Q: What is the target, and where is the site?

A: It is an SRPBCC family protein from Actinomycetes, possibly just one domain. The site is largely hydrophobic, formed by helical stretches and nearby loops. Nothing here is measured in a lab: structures and outcomes alike are computed.

Q: The target sequence is: MRKKTIILGVAGTALALQPALNRWCRNWGAEENEIEGPMPGDGLIPEPGVTTTRAVSIDAPASAVWPWLVQMGSGRGGAYTYDWIENLFGLDMHSADEILPAFQNLKVDDVLPLGPSGPPMRVAVLEPERALVFRSEDGNWVWSFLLREKDGVTRLISRNRIDVCGAAKVFYDVVMTPASLFMESRMLHGIRDRAELKHR

The starting design, an 82-residue minibinder with three helices, is: LSGMTPEELDRLFILVSAMYFKQDTADEVRQSLARIERMIEELKDDTSPDAEIRRRVARAAVKYAPIFLEMHRRAREAAGGQ

Predicted complex (target, then binder):
């Protein structure tokens, strides 16, 4: 007799406890210098229990990518991932396929409802066309975007730093790291595709 | 993610639902379950590949939501033991 609960626990645990696979999930699409390099916002959580650094190449200048970042959020331009999944869980995300002028005036200390279940994310760093950093109100999650442009190609780098330890860290390694890759890889491709289409 | 077996897809969606439910209050879990039950009913006769993927997410969430509701109940009891 097969128990579905046992399958979930075993499969999730095995995947997260394979160190090379966990590193791949945490660092999907990122180059070594991006994984190891500093980003604006890193110092807000000096000793994170979990760090992810994920990246994509975008065949467009940083000026074409930036508007899509600043308009993100629930009640804004969405997160460019699976809206139907997010909305089953009440995030109210509606990914825009156009630049929304009403949401291009983001400033430091703006509070946006991003991510699951609503701790508001506050803009900690905003460097136009280069860096956007959000921090959760409890201070335990920093989500950073960095744009690096060379020869009309932009690297979009997304880093999450989580102040977590003990059993909560185990949950992040087992569940959050692989699940967030599924959702975030779609988001990063969604930004890439929109920026590239509009730039042409 | 293309080329995943049905079992691998089930495991992935179990993790995705767990990710969201862990961050939720018990009331938010119950609200999500209501949305999920509506989607299951809306898709009951839809045989498209997209509907099948949505049903897999829905089944994973329904199966494991009681675990998170119990976790929230126990956490409230520990906090309310004041």

Each round mutates the baseline, the best binder so far. Round one puts tyrosine in place of Leu12, which rests on target Phe182, and methionine in place of Arg35, which lies against target Leu88 and hydrogen-bonds to its backbone. Would dropping this variant mean missing a better predicted binder?

A: No, predicted binding declines sharply. The variant cannot be placed reliably on the target. Methionine cannot donate arginine's hydrogen bond, which may matter, but the tyrosine could also be responsible.

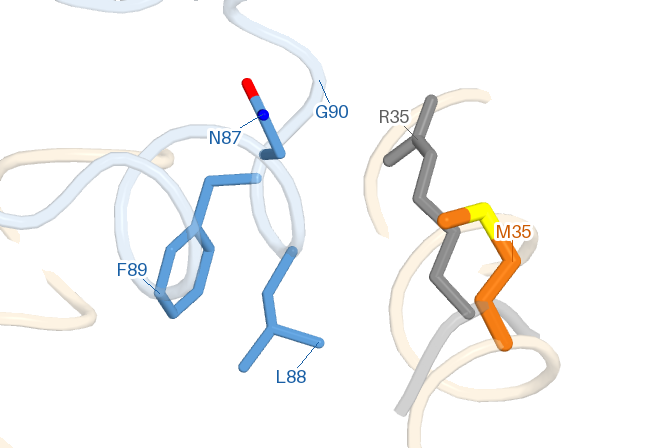
Methionine in place of Arg35, overlaid on the baseline pose near target Leu88, with old side chain gray, new orange and target residues blue. Throughout, dashed lines are the polar contacts of just the one model drawn; the text counts only contacts that most of the models share.

Q: Round two puts asparagine in place of Arg11, which grazes target Ala11, and methionine in place of Arg54, which leans on target Trp84. Is this variant predicted to bind less well than the baseline?

A: Yes, much weaker binding is predicted. Asn11 makes no lasting contact, while Met54 still meets Trp84. Arginine's positive charge may suit that aromatic ring better.

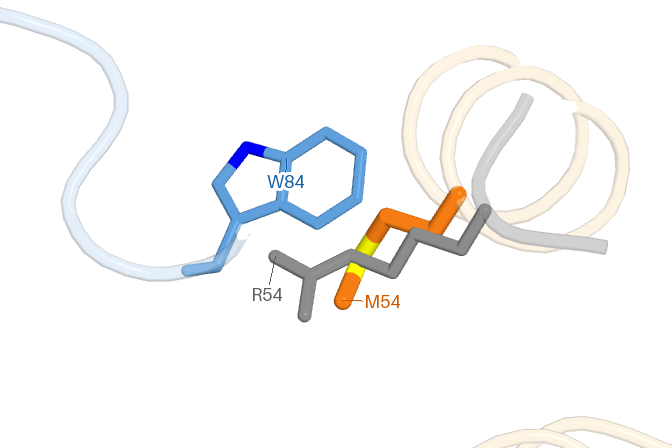
Methionine in place of Arg54, beside target Trp84.

Q: What happens to predicted affinity with isoleucine in place of Arg11 and tyrosine in place of Met19, which nestles against target Met176, Ala179 and Ser180?

A: Predicted affinity falls steeply. Ile11 still brushes target Ala11, but Tyr19 keeps only Met176 and Ala179, and binder Ser17 loses target Phe89. A rigid ring may fit worse than flexible methionine.

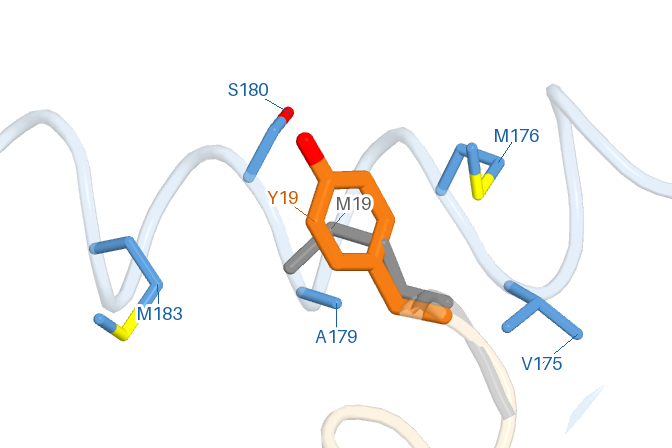
Tyrosine in place of Met19, near target Met176, Ala179 and Ser180.

Q: Verdict on isoleucine in place of Met19 and tyrosine in place of Arg35, the residues facing target Ala179 and Leu88 respectively?

A: Strongly detrimental, by prediction, with no trustworthy bound arrangement. Isoleucine branches near the backbone and tyrosine is stiffer than arginine, so either might fail to reproduce the original fit.

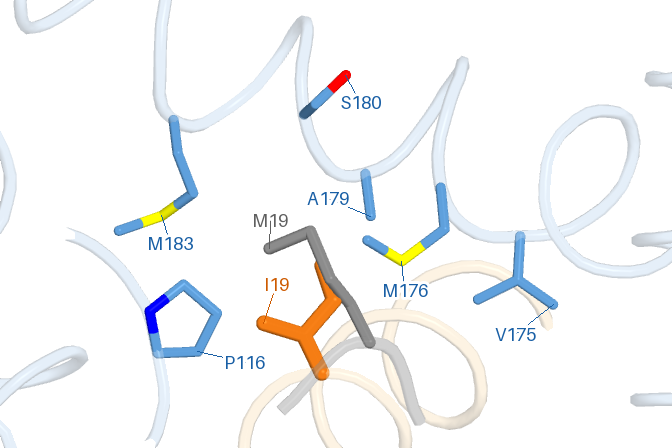
Isoleucine in place of Met19, overlaid on the baseline pose near target Met176, Ala179 and Ser180.

Q: What is the expected effect of isoleucine in place of Phe21, which touches target Phe89, and lysine in place of Arg35, the partner of target Leu88?

A: They are expected to diminish binding greatly, and the binder's placement is uncertain. Lysine keeps the charge but lacks arginine's broad hydrogen-bonding head, while isoleucine gives up an aromatic pairing. Either could matter.

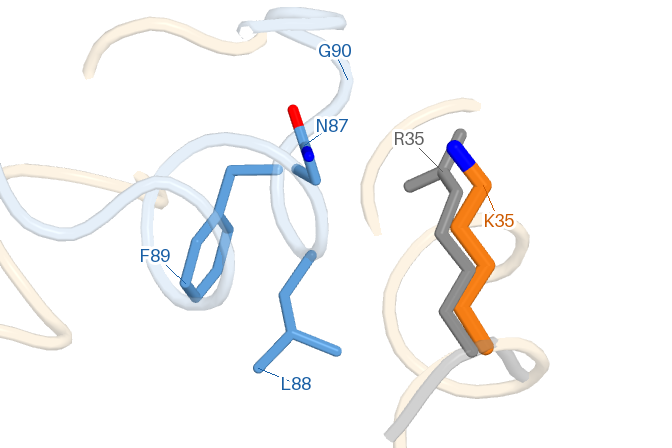
Lysine in place of Arg35, near target Leu88 and Phe89.

Q: Round six puts methionine in place of Gln23, which skims target Tyr172 and Met176, and glutamate in place of Lys63, which contacts target Lys4. Would I miss a better predicted binder by skipping it?

A: No, modelled binding is far weaker, and no dependable complex emerges. The contacts don't explain this, since glutamate might seem to suit a nearby lysine.

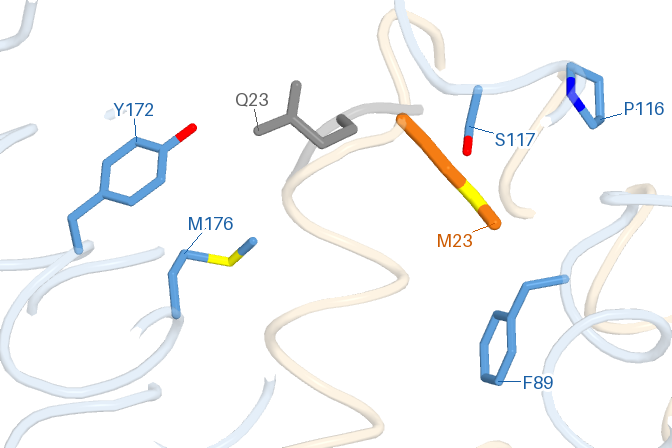
Methionine in place of Gln23, near target Tyr172 and Met176.

Q: Is weaker binding expected with alanine in place of Arg11, at the edge of target Ala11, and glutamate in place of Ile14, which sits against target Leu8?

A: Yes, weaker binding is expected. The light touch at position 11 survives, but Glu14 has no steady partner, plausibly because a charge suits leucine's greasy surface poorly.

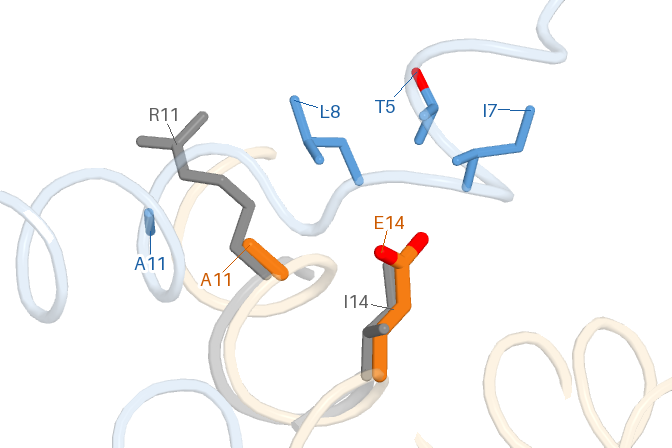
Alanine in place of Arg11 and glutamate in place of Ile14, near target Leu8 and Ala11.

Q: Binder Ser17 and Phe21 both touch target Phe89. What happens to modelled affinity with histidine in place of each?

A: Predicted affinity drops a long way. The binder shifts, His17 has no stable contact and His21 meets target Phe171. Binder Met4 gains target Phe182 as Phe13 loses it, and Met19 leaves target Ala179 and Ser180. Polar rings may be poor neighbours for Phe89.

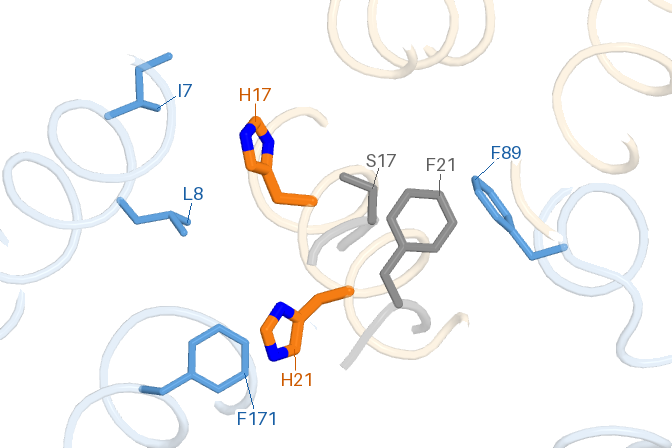
Histidines in place of Ser17 and Phe21, with target Phe89 and Phe171.

Q: Verdict on phenylalanine in place of Leu15, which covers target Val175 and Pro178, and isoleucine in place of Ala18, which lightly meets target Phe171 and Val175?

A: Predicted to be highly detrimental. The binder moves, bringing Phe15 against target Trp84, Ile85, Leu88 and Phe89, and Ile18 against target Glu86, Phe89 and Pro116. Binder Leu1 and Ser17 lose target Phe182 and Phe89 respectively. The added bulk probably doesn't fit the original arrangement.

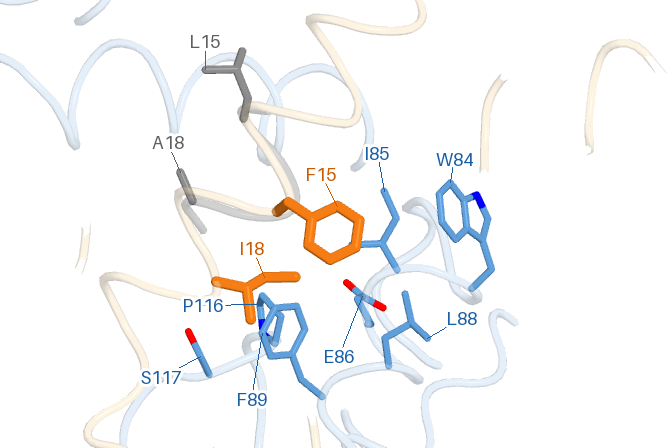
Phenylalanine in place of Leu15 and isoleucine in place of Ala18, near target Trp84 and Phe89, with the old binder overlaid on the new pose.

Q: What is the expected effect of alanine in place of Arg11, which grazes target Ala11, and phenylalanine in place of Tyr20, which lies against target Phe89 and Leu91?

A: Binding is expected to diminish greatly. The binder docks differently, position 11 loses its contact, and Phe20 keeps only Phe89. Tyrosine's hydroxyl may help seat the ring, though its role isn't isolated.

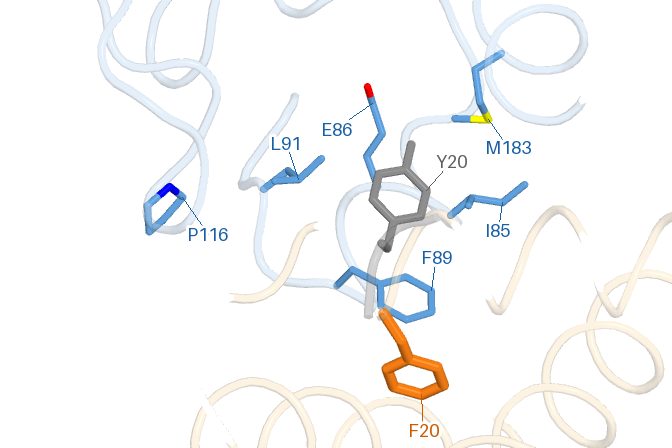
Phenylalanine in place of Tyr20, near target Phe89 and Leu91.

Q: Round eleven puts methionine in place of Asp24, a loop residue brushing target Ser117, and isoleucine in place of Ala61, which touches target Phe89 from the third helix. Would discarding it mean missing a better predicted binder?

A: Yes, it is predicted to bind better, and becomes the baseline. Met24 and Ile61 both contact Phe89. Binder Phe13 gains target Ile85, while Ser32 leaves Phe89 and Ile53 leaves target Trp84. Larger nonpolar side chains probably bury Phe89 more fully, though neither earns the credit alone.

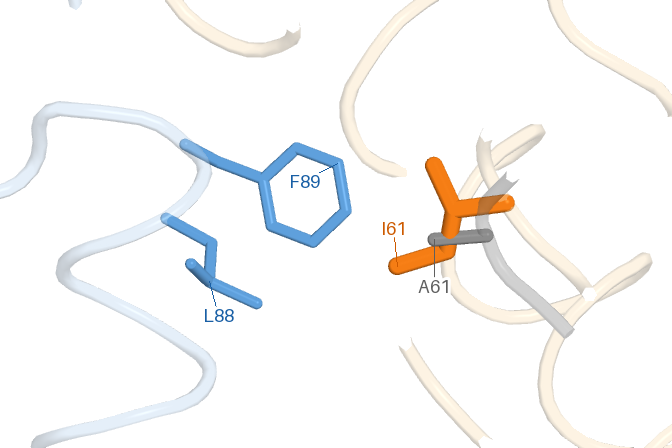
Isoleucine in place of Ala61, beside target Leu88 and Phe89.

Q: Is weaker binding predicted with alanine in place of both Ile36, which presses on target Leu88, and Ile53, now without a steady target contact?

A: No, better binding is predicted, and this becomes the baseline. Ala36 just brushes Leu88, Ala53 just brushes target Trp84, and binder Ile61 now reaches Leu88 too. Trimming may let the target helix settle closer, and alanine also favors the binder's helices.

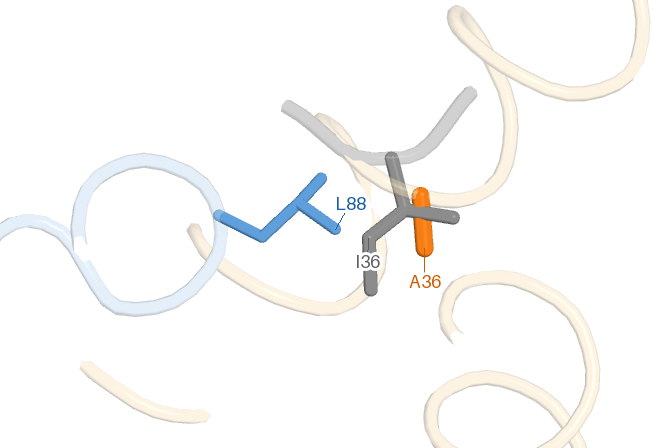
Alanine in place of Ile36, beside target Leu88.

Q: What happens to computed affinity with arginine in place of Phe13, which contacts target Phe182, and glutamine in place of Met39, which contacts target Leu88?

A: Computed affinity falls sharply. Gln39 stays on Leu88, but Arg13 finds no lasting partner. Binder Leu1, Leu12 and Val16 pick up target Leu181, Pro178 and Phe182 respectively, apparently without compensating. Both mutations bring polar groups to hydrophobic surfaces, a likely cost.

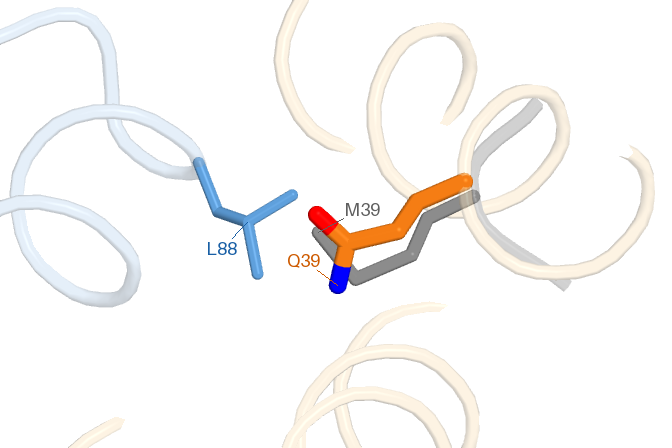
Glutamine in place of Met39, beside target Leu88.

Q: Verdict on lysine in place of Leu15, over target Val175 and Pro178, and leucine in place of Ala36, just reaching target Leu88?

A: Very detrimental in the prediction. Lys15 keeps only Val175. Leu36 contacts Leu88 and binder Tyr20 gains target Met183, but binder Val57 loses target Trp84, and Ile61 loses both Leu88 and Phe89. Bulk at 36 may push the third helix away, and lysine probably suits its nonpolar patch poorly.

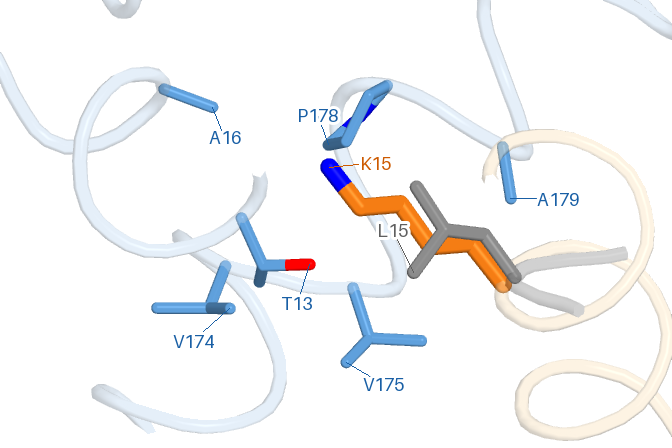
Lysine in place of Leu15, near target Val175 and Pro178.

Q: What is the expected effect of arginine in place of Gln23, which skims target Ser117 and Met176, and alanine in place of Ser32, which hydrogen-bonds to target Leu88's backbone?

A: Little effect is expected, so the baseline stays. Arg23 reaches target Pro119, and Ala32 trades the hydrogen bond for contact with target Phe89. That bond may be dispensable, or the new contacts may offset its loss.

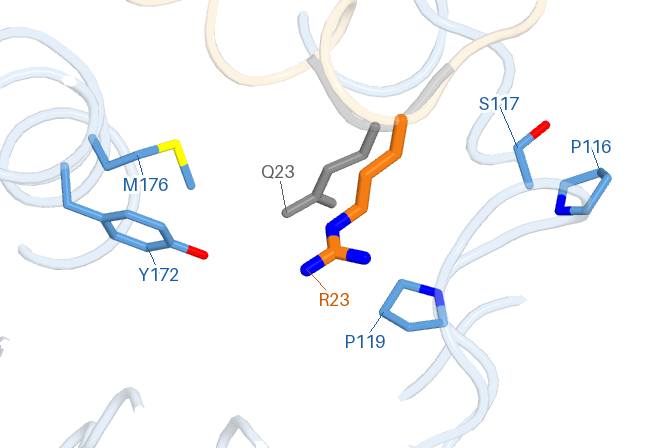
Arginine in place of Gln23, near target Ser117, Pro119 and Met176.

Q: Round sixteen puts histidine in place of Ser17, against target Phe89, and proline in place of Ile61, against target Leu88 and Phe89. Would leaving it out mean missing a better predicted binder?

A: No, predicted binding declines steeply. His17 touches Phe89, but Pro61 has no steady contact, and binder Val16 loses target Ala179. Proline probably distorts the third helix, and histidine may again be awkward where little serine sat.

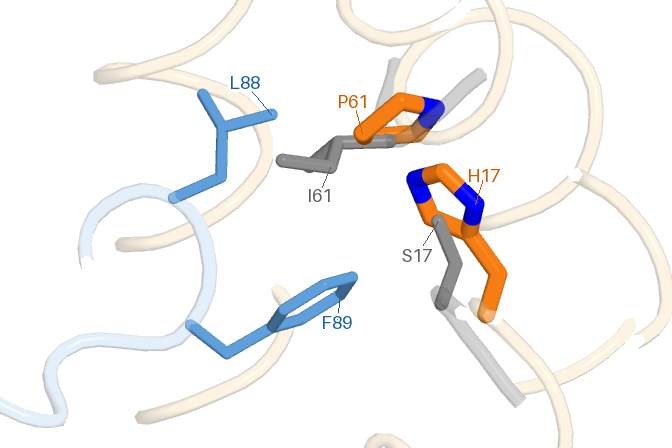
Histidine in place of Ser17 and proline in place of Ile61, near target Leu88 and Phe89.

Q: Is weaker binding expected with serine in place of Met19, against target Met176, Ala179 and Ser180, and isoleucine in place of Tyr20, against target Phe89 and Leu91?

A: Yes, weaker binding is predicted. The binder shifts, Ser19 meets target Phe171 instead, and Ile20 keeps only Phe89. Binder Leu12 and Phe13 leave target Phe182, Leu1 and Leu12 take over target Pro178 from Leu15, and Leu12 gains target Val175. The shorter side chains probably cannot span the original contacts.

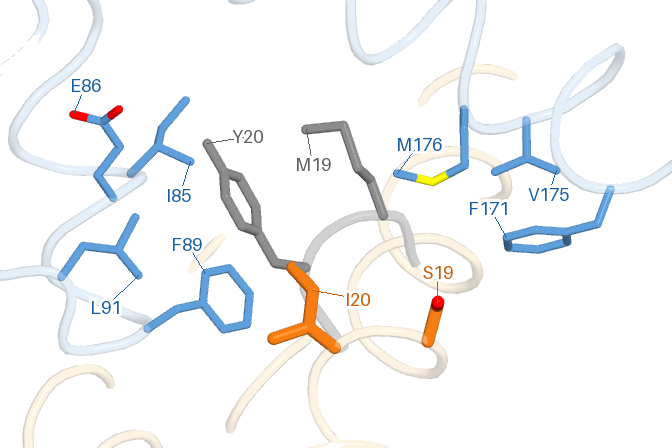
Isoleucine in place of Tyr20 and serine in place of Met19, near target Phe89, Leu91, Phe171 and Met176.

Q: Which design comes out best overall?

A: The one from round twelve, with methionine in place of Asp24, isoleucine in place of Ala61, and alanines in place of Ile36 and Ile53. It is predicted to bind better than the start, with a confidently modelled interface.

Its sequence is: LSGMTPEELDRLFILVSAMYFKQMTADEVRQSLARAERMIEELKDDTSPDAEARRRVARAIVKYAPIFLEMHRRAREAAGGQ

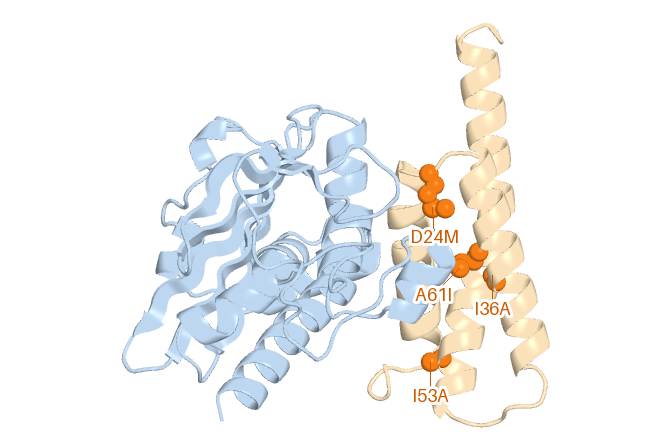
The final complex, target pale blue and binder pale orange, with side chains that differ from the start as orange spheres.

Q: What does this target want from a binder?

A: The predictions favor nonpolar cover around target Leu88 and Phe89, from binder Tyr20, Phe21, Met24, Met39, Val57 and Ile61, with small residues at 17, 36 and 53. They favor keeping binder Arg35 for its hydrogen bond to Leu88's backbone, and Arg54 against target Trp84. On the other target helix, they favor binder Leu15 over Val175 and Pro178, flexible Met19 beside Met176, Ala179 and Ser180, and Leu12 and Phe13 on Phe182.

They disfavor charged or polar replacements on these hydrophobic patches, extra bulk at binder positions 15, 18 and 36, and proline within the third helix. Because the mutations come in pairs, each single-position preference remains an inference.